# A nanobody against a MazZ domain protein

The target is a dATP/dGTP diphosphohydrolase MazZ domain-containing protein from Bacteroidota, and the sequence shown may be just one domain of it.

Target sequence: MDIIALEKERLEWSLRTFTEATPMGSLQKAKEEIREIEEDITKNIKNPVEYADAIMCIFDVAARMGISAEEVMIAYEEKLTINMKRTWKKNSNNSYSHIKS

The site combines a helical stretch (K8, L11, E12, L15, R16), the following loop and helix start (F18 through M24), and a helix end and turn (A63 through S68), with E71 nearby. The binder is a 116-residue nanobody.

Starting design: EVQLVESGGGQVETGGSLRLSCQASGSVSSINIVAWFRQRPGKEREFVATISWARGWTTYGSSVKGRFTISRDNAKSTVYLQMNSLKPEDTAVYYCYAQMVYSPSWGQGTQVTVSS

Backbone model:
């Protein structure tokens, strides 16, 4: 499955269907999907749909800000490379933050 | 606020070409993407093409891919739609659309009529 091709299709559909949508509106929708993921985690529910919904919302925010899915994925690859070379510190909530060097 | 004014519509024969313009005014630095839509008689509004304002990436609806080209001239705050190999089914009112952070803006539309 080609995520770049899927995103072009999704954006065309989104622009045609939601003519009054905005990047800020899509961001608020993304926050809702993240809350639903949090609920699933709390209940140990394995539902990939909520993750797909959140991902689609984030791509929609980027596209409506003028950033293509291709540009996002290029940045993803670059950031992954950078992050793998960083030093990381565990936070009290069991997440990690990089140590600025 | 961004205001959009379309121009360049008109009547043309099948196989002909037209170039539409969309002039943006107001807070044009706030524009993230511009798109063209069209509404054919008795049909739902249809996506035609989009271009990102700063970066210039484009995408096209399947019915126009290969025939239409969207472009922009940021210095003139203008987006163009070059329409080639026109068909009678391209007859529609063409609308310019701009996406900003908190709102879209729509133009009032320009009529394109493709005769047999």
């Amino acid at each position: 499955m080609d995520i770049i091709a899927l995103e072009k299709e999704r954006l065309e559909w989104s622009l045609r269907t939601f003519t009054e949508a905005t990047p800020m509106g899509s961001l608020q929708k993304a926050k809702e999907e993240i809350r639903e993921i949090e609920e699933d985690i709390t209940k140990n529910i394995k539902n990939p749909v909520e993750y797909a919904d959140a991902i689609m919302c984030i791509f929609d925010v980027a596209a409506r800000m003028g950033i293509s899915a291709e540009e996002v994925m290029i940045a993803y690859e670059e950031k992954l490379t950078i992050n793998m070379k960083r030093t990381w510190k565990k936070n009290s909530n069991n997440s990690y933050s990089h140590i600025k060097s | 606020e961004v205001q959009l004014v379309e121009s360049g519509g008109g009547q043309v024969e099948t196989g002909g070409s037209l170039r539409l313009s969309c002039q943006a005014s107001g807070s044009v630095s706030s524009i993230n993407i511009v798109a063209w839509f069209r509404q054919r008689p008795g049909k739902e509004r249809e996506f035609v093409a989009t271009i990102s304002w700063a970066r210039g990436w484009t995408t096209y609806g399947s019915s126009v891919k290969g025939r239409f080209t969207i472009s922009r001239d940021n210095a003139k705050s203008t987006v163009y739609l070059q329409m080639n190999s026109l068909k009678p089914e391209d007859t529609a009112v063409y609308y310019c659309y701009a996406q900003m952070v908190y709102s879209p803006s729509w133009g009032q539309g320009t009529q394109v009529t493709v005769s047999s």

Numbering runs sequentially along each chain and follows no antibody scheme. All structures and binding effects here are computed, and none has been tested by experiment. Every substitution is in the binder, and each step is made on and compared with the incumbent, the best design so far.

## The three CDRs across the site

Step 1. What follows from W57I in CDR2 with V101I and P104R in CDR3? W57 lies against target L11 and G66 through S68, hydrogen-bonding to the G66 backbone. V101 meets target M24 and M65, and P104 meets target E20.

Prediction: The design ranks worse and is dropped. The model cannot place it reliably, so its contacts are unknown. Losing tryptophan's broad ring may matter, but no single substitution can be blamed.

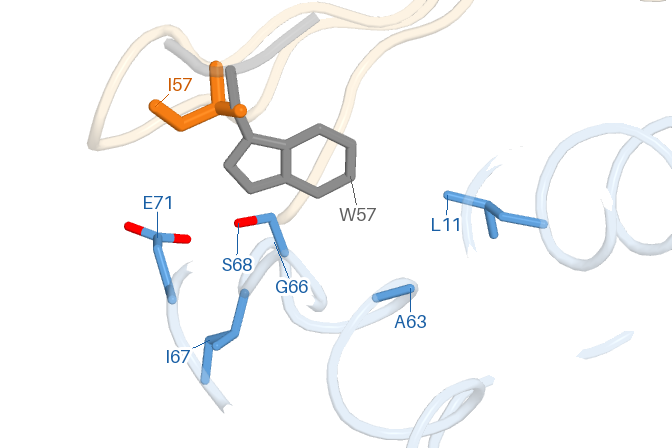
W57I near target L11 and G66 through S68, with the old side chain gray, the new one orange and target residues blue. These views use one predicted model apiece and draw its polar contacts as dashes; the discussion ignores those that don't recur across predictions.

Step 2. What does T59L do in CDR2, where threonine only grazes target K8?

Prediction: It is predicted to strengthen binding and is kept. Leucine reaches target K8, L11 and E12, probably because its longer nonpolar side chain can cover L11 and the carbon stems of the charged residues.

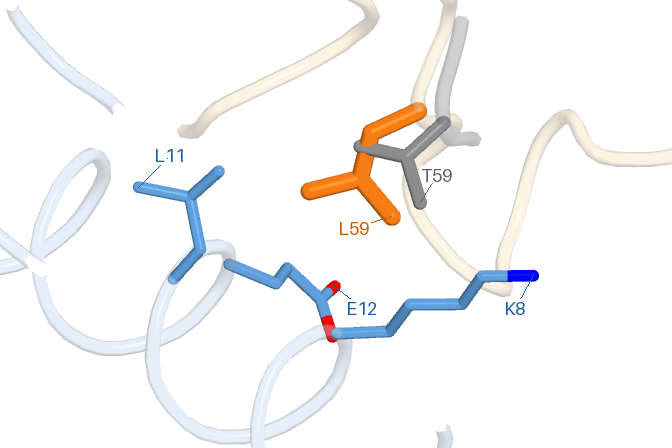
T59L beside target K8, L11 and E12.

Step 3. How does I33L fare in CDR1, where isoleucine lightly contacts target L15, A63 and G66?

Prediction: It ranks better and joins the incumbent. Leucine brushes target A63, R64 and G66, while binder W57 loses contact with A63. These light contacts do not explain the gain.

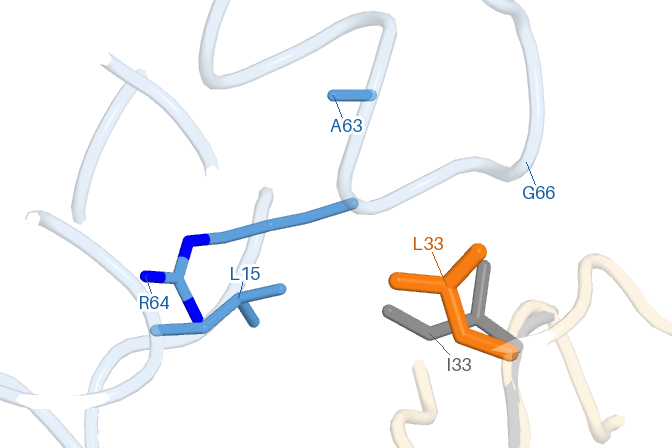
I33L among target L15, A63, R64 and G66.

Step 4. What happens with L59M, Q99L and Y102K together? L59 covers target K8, L11 and E12. In CDR3, Q99 contacts target P23 and R64 and hydrogen-bonds to R64 and the A21 backbone, while Y102 rests on target M24.

Prediction: The set is computed to be unfavorable and is discarded. M59 keeps leucine's partners, but L99 retains only R64, without hydrogen bonds, and K102 merely skims target T22. The CDR3 losses may outweigh new contacts from binder F37 and Y97 to target R16 and T19, respectively.

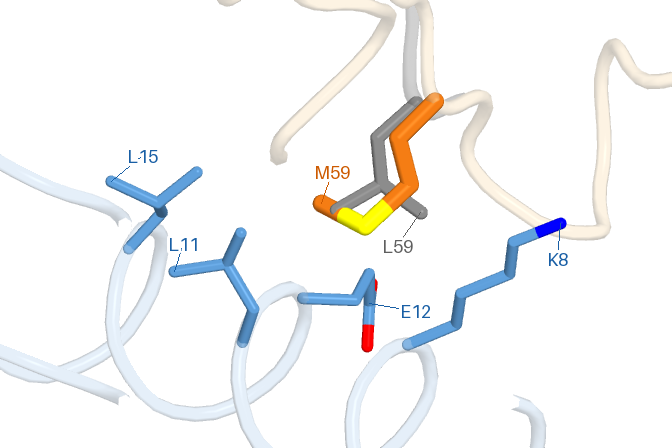
L59M beside target K8, L11, E12 and L15.

Step 5. Does R55K matter in CDR2, where arginine lies against target E71 and forms a salt bridge with it?

Prediction: The ranking is about the same, so R55 stays. Lysine preserves the salt bridge, which may explain the tie, though binder S52 loses its packing against target G66.

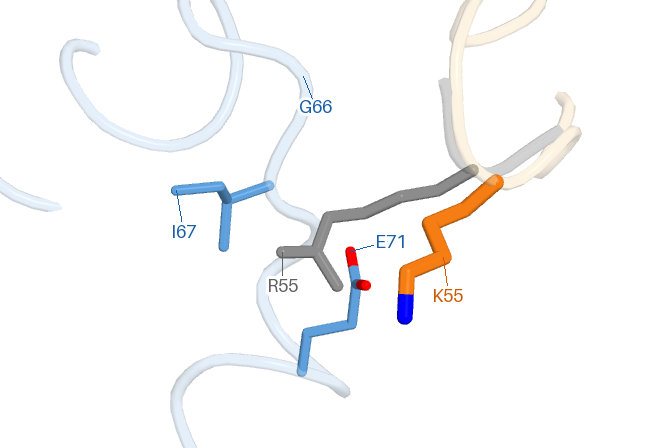
R55K near target G66, I67 and E71.

## CDR3 and its neighbors around target T19 to M24

Step 6. What does P104V change, given that proline sits against target E20?

Prediction: The design is more likely to bind, by the model, and V104 is carried forward. Valine also contacts E20, so the contacts leave the gain unexplained. Releasing proline's backbone constraint is one possibility.

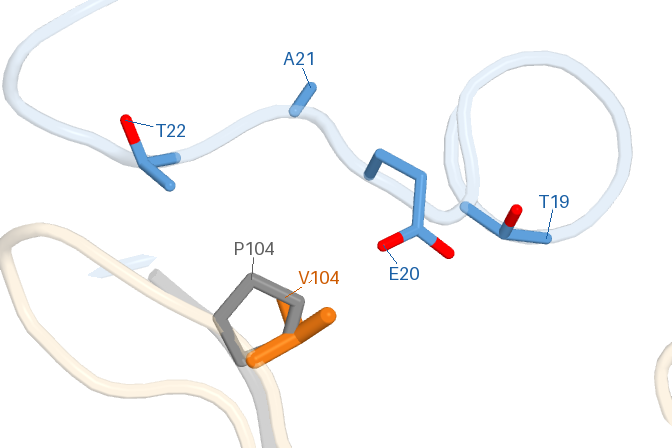
P104V beside target T19 through T22.

Step 7. How do N32G, Q99I and V101P fare together? In CDR1, N32 contacts target M65 and hydrogen-bonds to the R64 backbone. Q99 engages target A21, P23 and R64, and V101 meets target M24 and M65.

Prediction: The combination is computed to be favorable and becomes the incumbent. G32 only brushes target R64 through G66, but binder L33 now settles against target L15, A63 and R64. I99 keeps P23 and R64 without glutamine's hydrogen bonds. P101 contacts M65 and forms a main-chain hydrogen bond with M24. Glycine may make room and proline may steady the loop, but their contributions cannot be separated from isoleucine's.

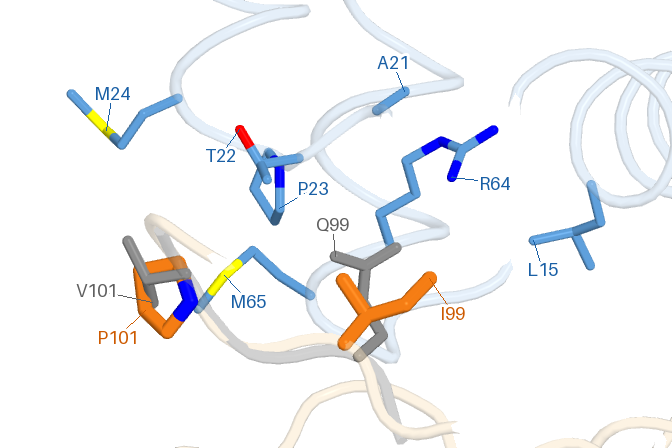
Q99I and V101P near target P23, M24, R64 and M65.

Step 8. What comes of V104K, where valine touches the acidic target E20?

Prediction: It is predicted to weaken binding, and valine remains. Lysine adds a salt bridge to E20, but binder W106 loses its hydrogen bond to that residue and binder Y97 its packing against target T19. The new charge pair apparently does not repay the disturbance.

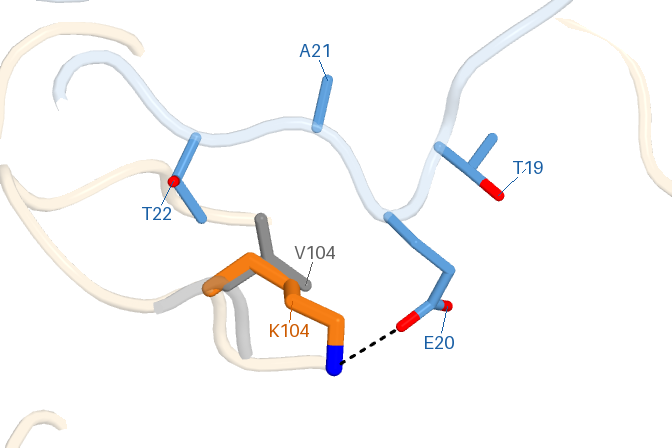
V104K beside target T19 through T22.

Step 9. What is the effect of G32F, S52N and Y102Q? G32 skims target R64 through G66. S52, in CDR2, contacts target G66 and hydrogen-bonds to its backbone, and Y102 rests on target M24.

Prediction: The design ranks far worse and is set aside. N52 and Q102 keep the old contacts. F32 reaches target P23, R64 and M65, while binder L33 loses its hold on L15, A63 and R64. The ring may displace L33, though this step does not isolate it.

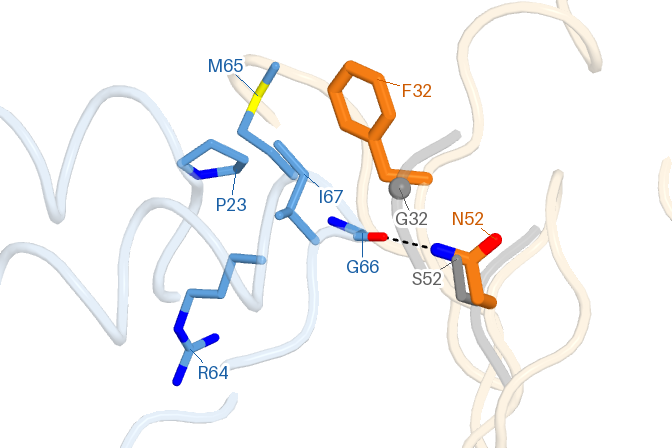
G32F and S52N near target P23 and R64 through I67.

Step 10. How does I99Y behave where isoleucine lies against target P23 and R64?

Prediction: Binding is less likely, by the model, so I99 stays. Tyrosine turns instead to target L15 and T19, hydrogen-bonding to the T19 backbone. Binder Y97 and W106 lose T19, although W106 gains packing against target E20. The ring seems to take over its neighbors' contacts while abandoning isoleucine's.

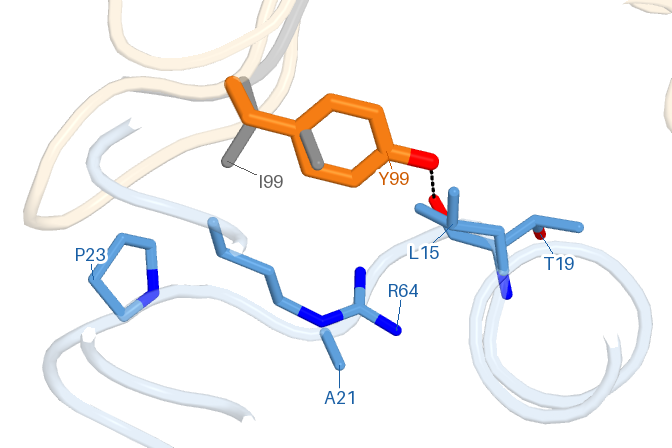
I99Y among target L15, T19, P23 and R64.

## Target E71, M24 and the turn at G66

Step 11. What does R55H do, with arginine now contacting target I67 as well as its salt-bridge partner E71?

Prediction: Binding is predicted to be essentially unchanged, and the incumbent stands. Histidine touches and hydrogen-bonds to E71, suggesting that a full positive charge is optional.

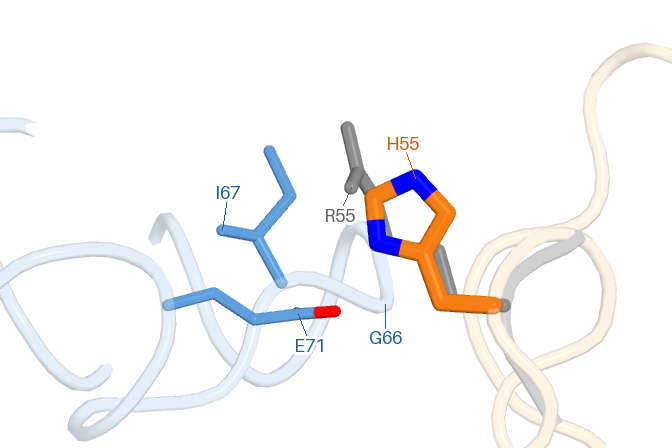
R55H near target G66, I67 and E71.

Step 12. What about Y102F, which removes the hydroxyl from the ring resting on target M24?

Prediction: The two rank about level, and Y102 is retained. Phenylalanine still contacts M24, so the hydroxyl probably adds little.

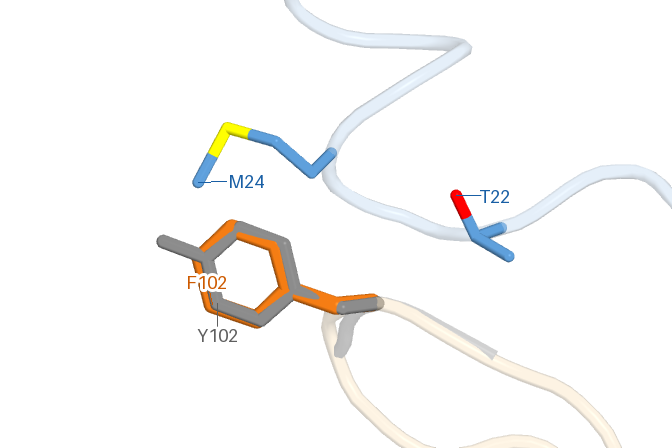
Y102F beside target T22 and M24.

Step 13. How does S52L fare, where serine nestles against target G66 and hydrogen-bonds to its backbone?

Prediction: It is computed to be strongly unfavorable and is dropped. Leucine touches target G66 and S68 but loses the hydrogen bond. Binder W57 gains target K8, while L33 loses target A63 and R64 and R55 loses I67. Extra bulk at this close approach probably shifts the surrounding interface.

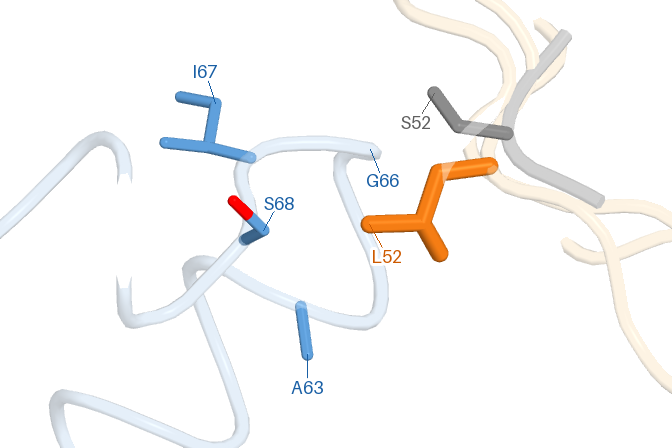
S52L beside target A63 and G66 through S68.

Step 14. What follows from L33F, with leucine seated among target L15, A63, R64 and G66?

Prediction: The design ranks far worse, so leucine stays. Phenylalanine keeps all those partners except G66, but binder T50 loses target L15 and S52 loses its hydrogen bond to G66. The ring is probably too large for the space.

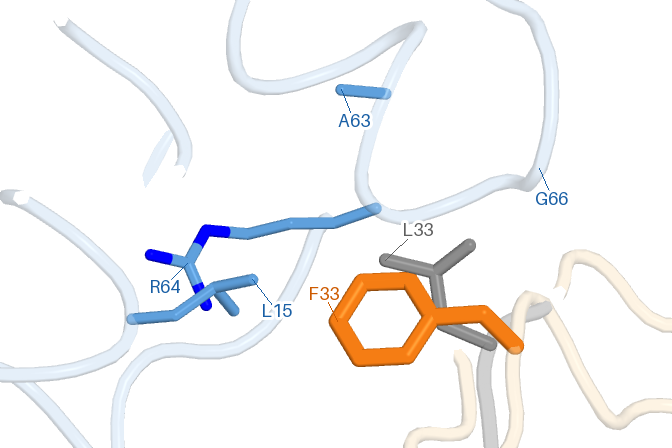
L33F among target L15, A63, R64 and G66.

Step 15. What does L33G do at that same seat between target L15 and the turn?

Prediction: It is predicted to weaken binding greatly and is discarded. Glycine only grazes target R64, binder S52 again loses its hydrogen bond, and R55 loses target I67. Leucine appears to fill a space that also positions CDR2.

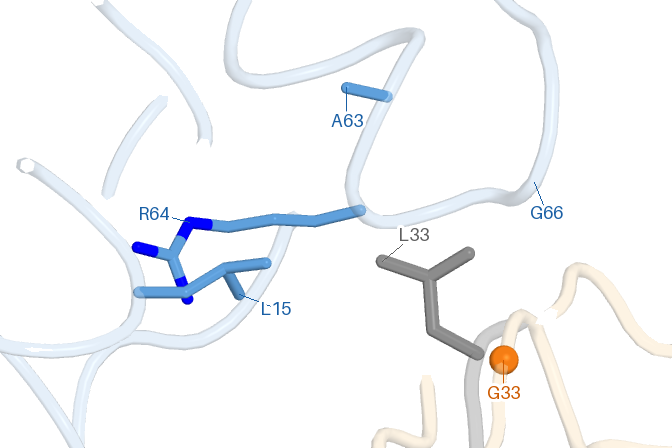
L33G among target L15, A63, R64 and G66.

## CDR2 against the target helices

Step 16. What is the effect of L59A, where leucine spans target K8, L11 and E12?

Prediction: The substitution is computed to be unfavorable, and L59 remains. Alanine makes no lasting target contact and, like the original threonine, is probably too short.

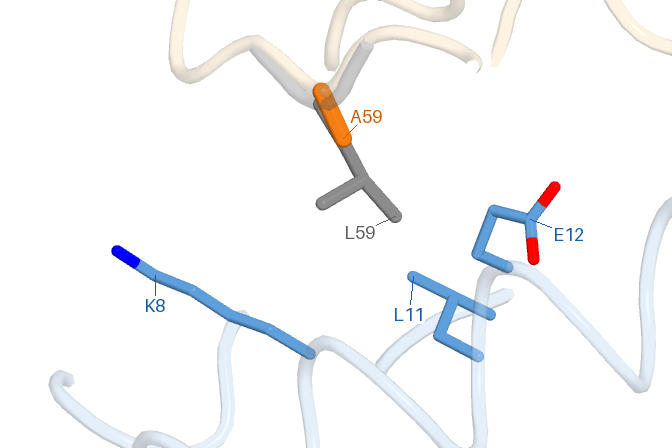
L59A beside target K8, L11 and E12.

Step 17. How does R55Y compare with the arginine that touches target I67 and pairs with E71?

Prediction: It ranks about the same, leaving the incumbent in place. Tyrosine lies against E71 without a salt bridge, and binder F37 loses target L15. With lysine and histidine also tying, this position appears tolerant.

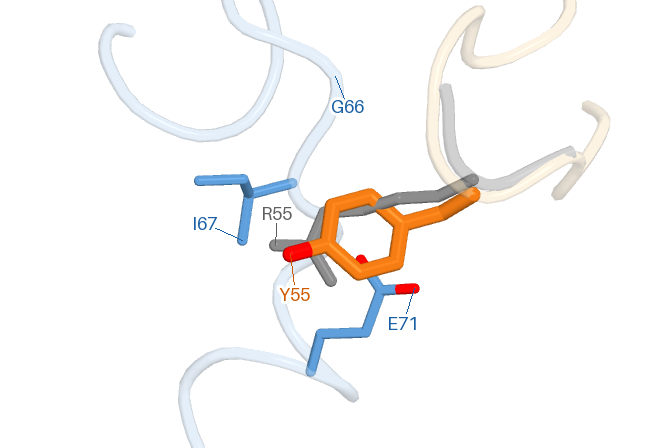
R55Y near target G66, I67 and E71.

Step 18. What does L59W bring to the patch of target K8, L11 and E12 that leucine covers?

Prediction: The design is less likely to bind, by the model, and is not kept. Tryptophan contacts K8 and hydrogen-bonds to E12 but gives up L11. Binder F47 loses target R16, and S52 loses its hydrogen bond to target G66. The bulky ring probably fits this patch less well than leucine.

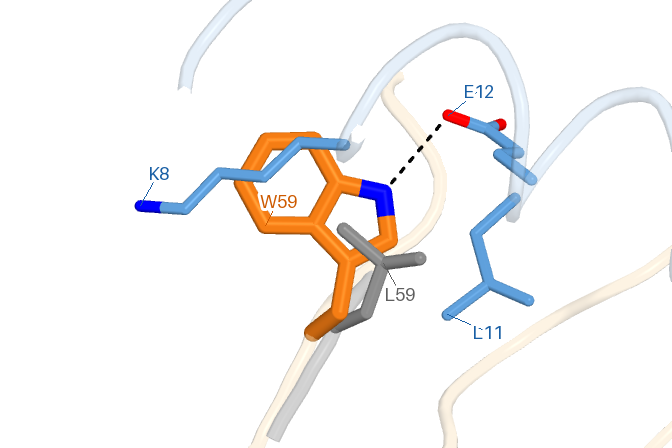
L59W beside target K8, L11 and E12.

## The whole interface

The best design is the incumbent from step 7, carrying N32G, I33L, T59L, Q99I, V101P and P104V. It ranks far better than the start, and its interface is predicted with confidence.

Final design: EVQLVESGGGQVETGGSLRLSCQASGSVSSIGLVAWFRQRPGKEREFVATISWARGWTLYGSSVKGRFTISRDNAKSTVYLQMNSLKPEDTAVYYCYAIMPYSVSWGQGTQVTVSS

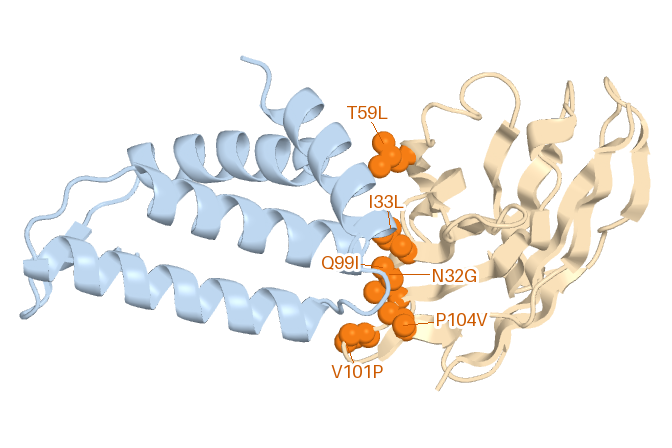
The final complex, with the target pale blue, the binder pale orange and side chains that differ from the start as orange spheres.

## What this target wants from a binder

The predictions favor medium-sized nonpolar side chains at several binder positions. Leucine at 33 fits between target L15 and the A63 to G66 turn, where both phenylalanine and glycine fare far worse. Leucine at 59 covers target K8, L11 and E12. Isoleucine at 99 suits target P23 and R64 better than tyrosine, and valine at 104 ranks above proline or lysine beside target E20.

Close to the target backbone, they favor a small hydrogen-bonding serine at binder 52 over leucine. Binder G32 and P101 are supported only as a set with I99. Position 102 accepts tyrosine or phenylalanine against target M24, and position 55 accepts arginine, lysine, histidine or tyrosine beside target E71.

Other modeled contacts come from binder W57 at target L11 and G66 through S68, from F37, F47 and T50 around target L15, and from Y97 and W106 at target T19. None of these binder residues is varied alone, so their individual importance is uncertain.

The predictions argue against excess bulk at binder 33, 52, 59 and 99, against trimming 33 or 59, and against adding a salt bridge or hydrogen bond at the expense of neighboring contacts.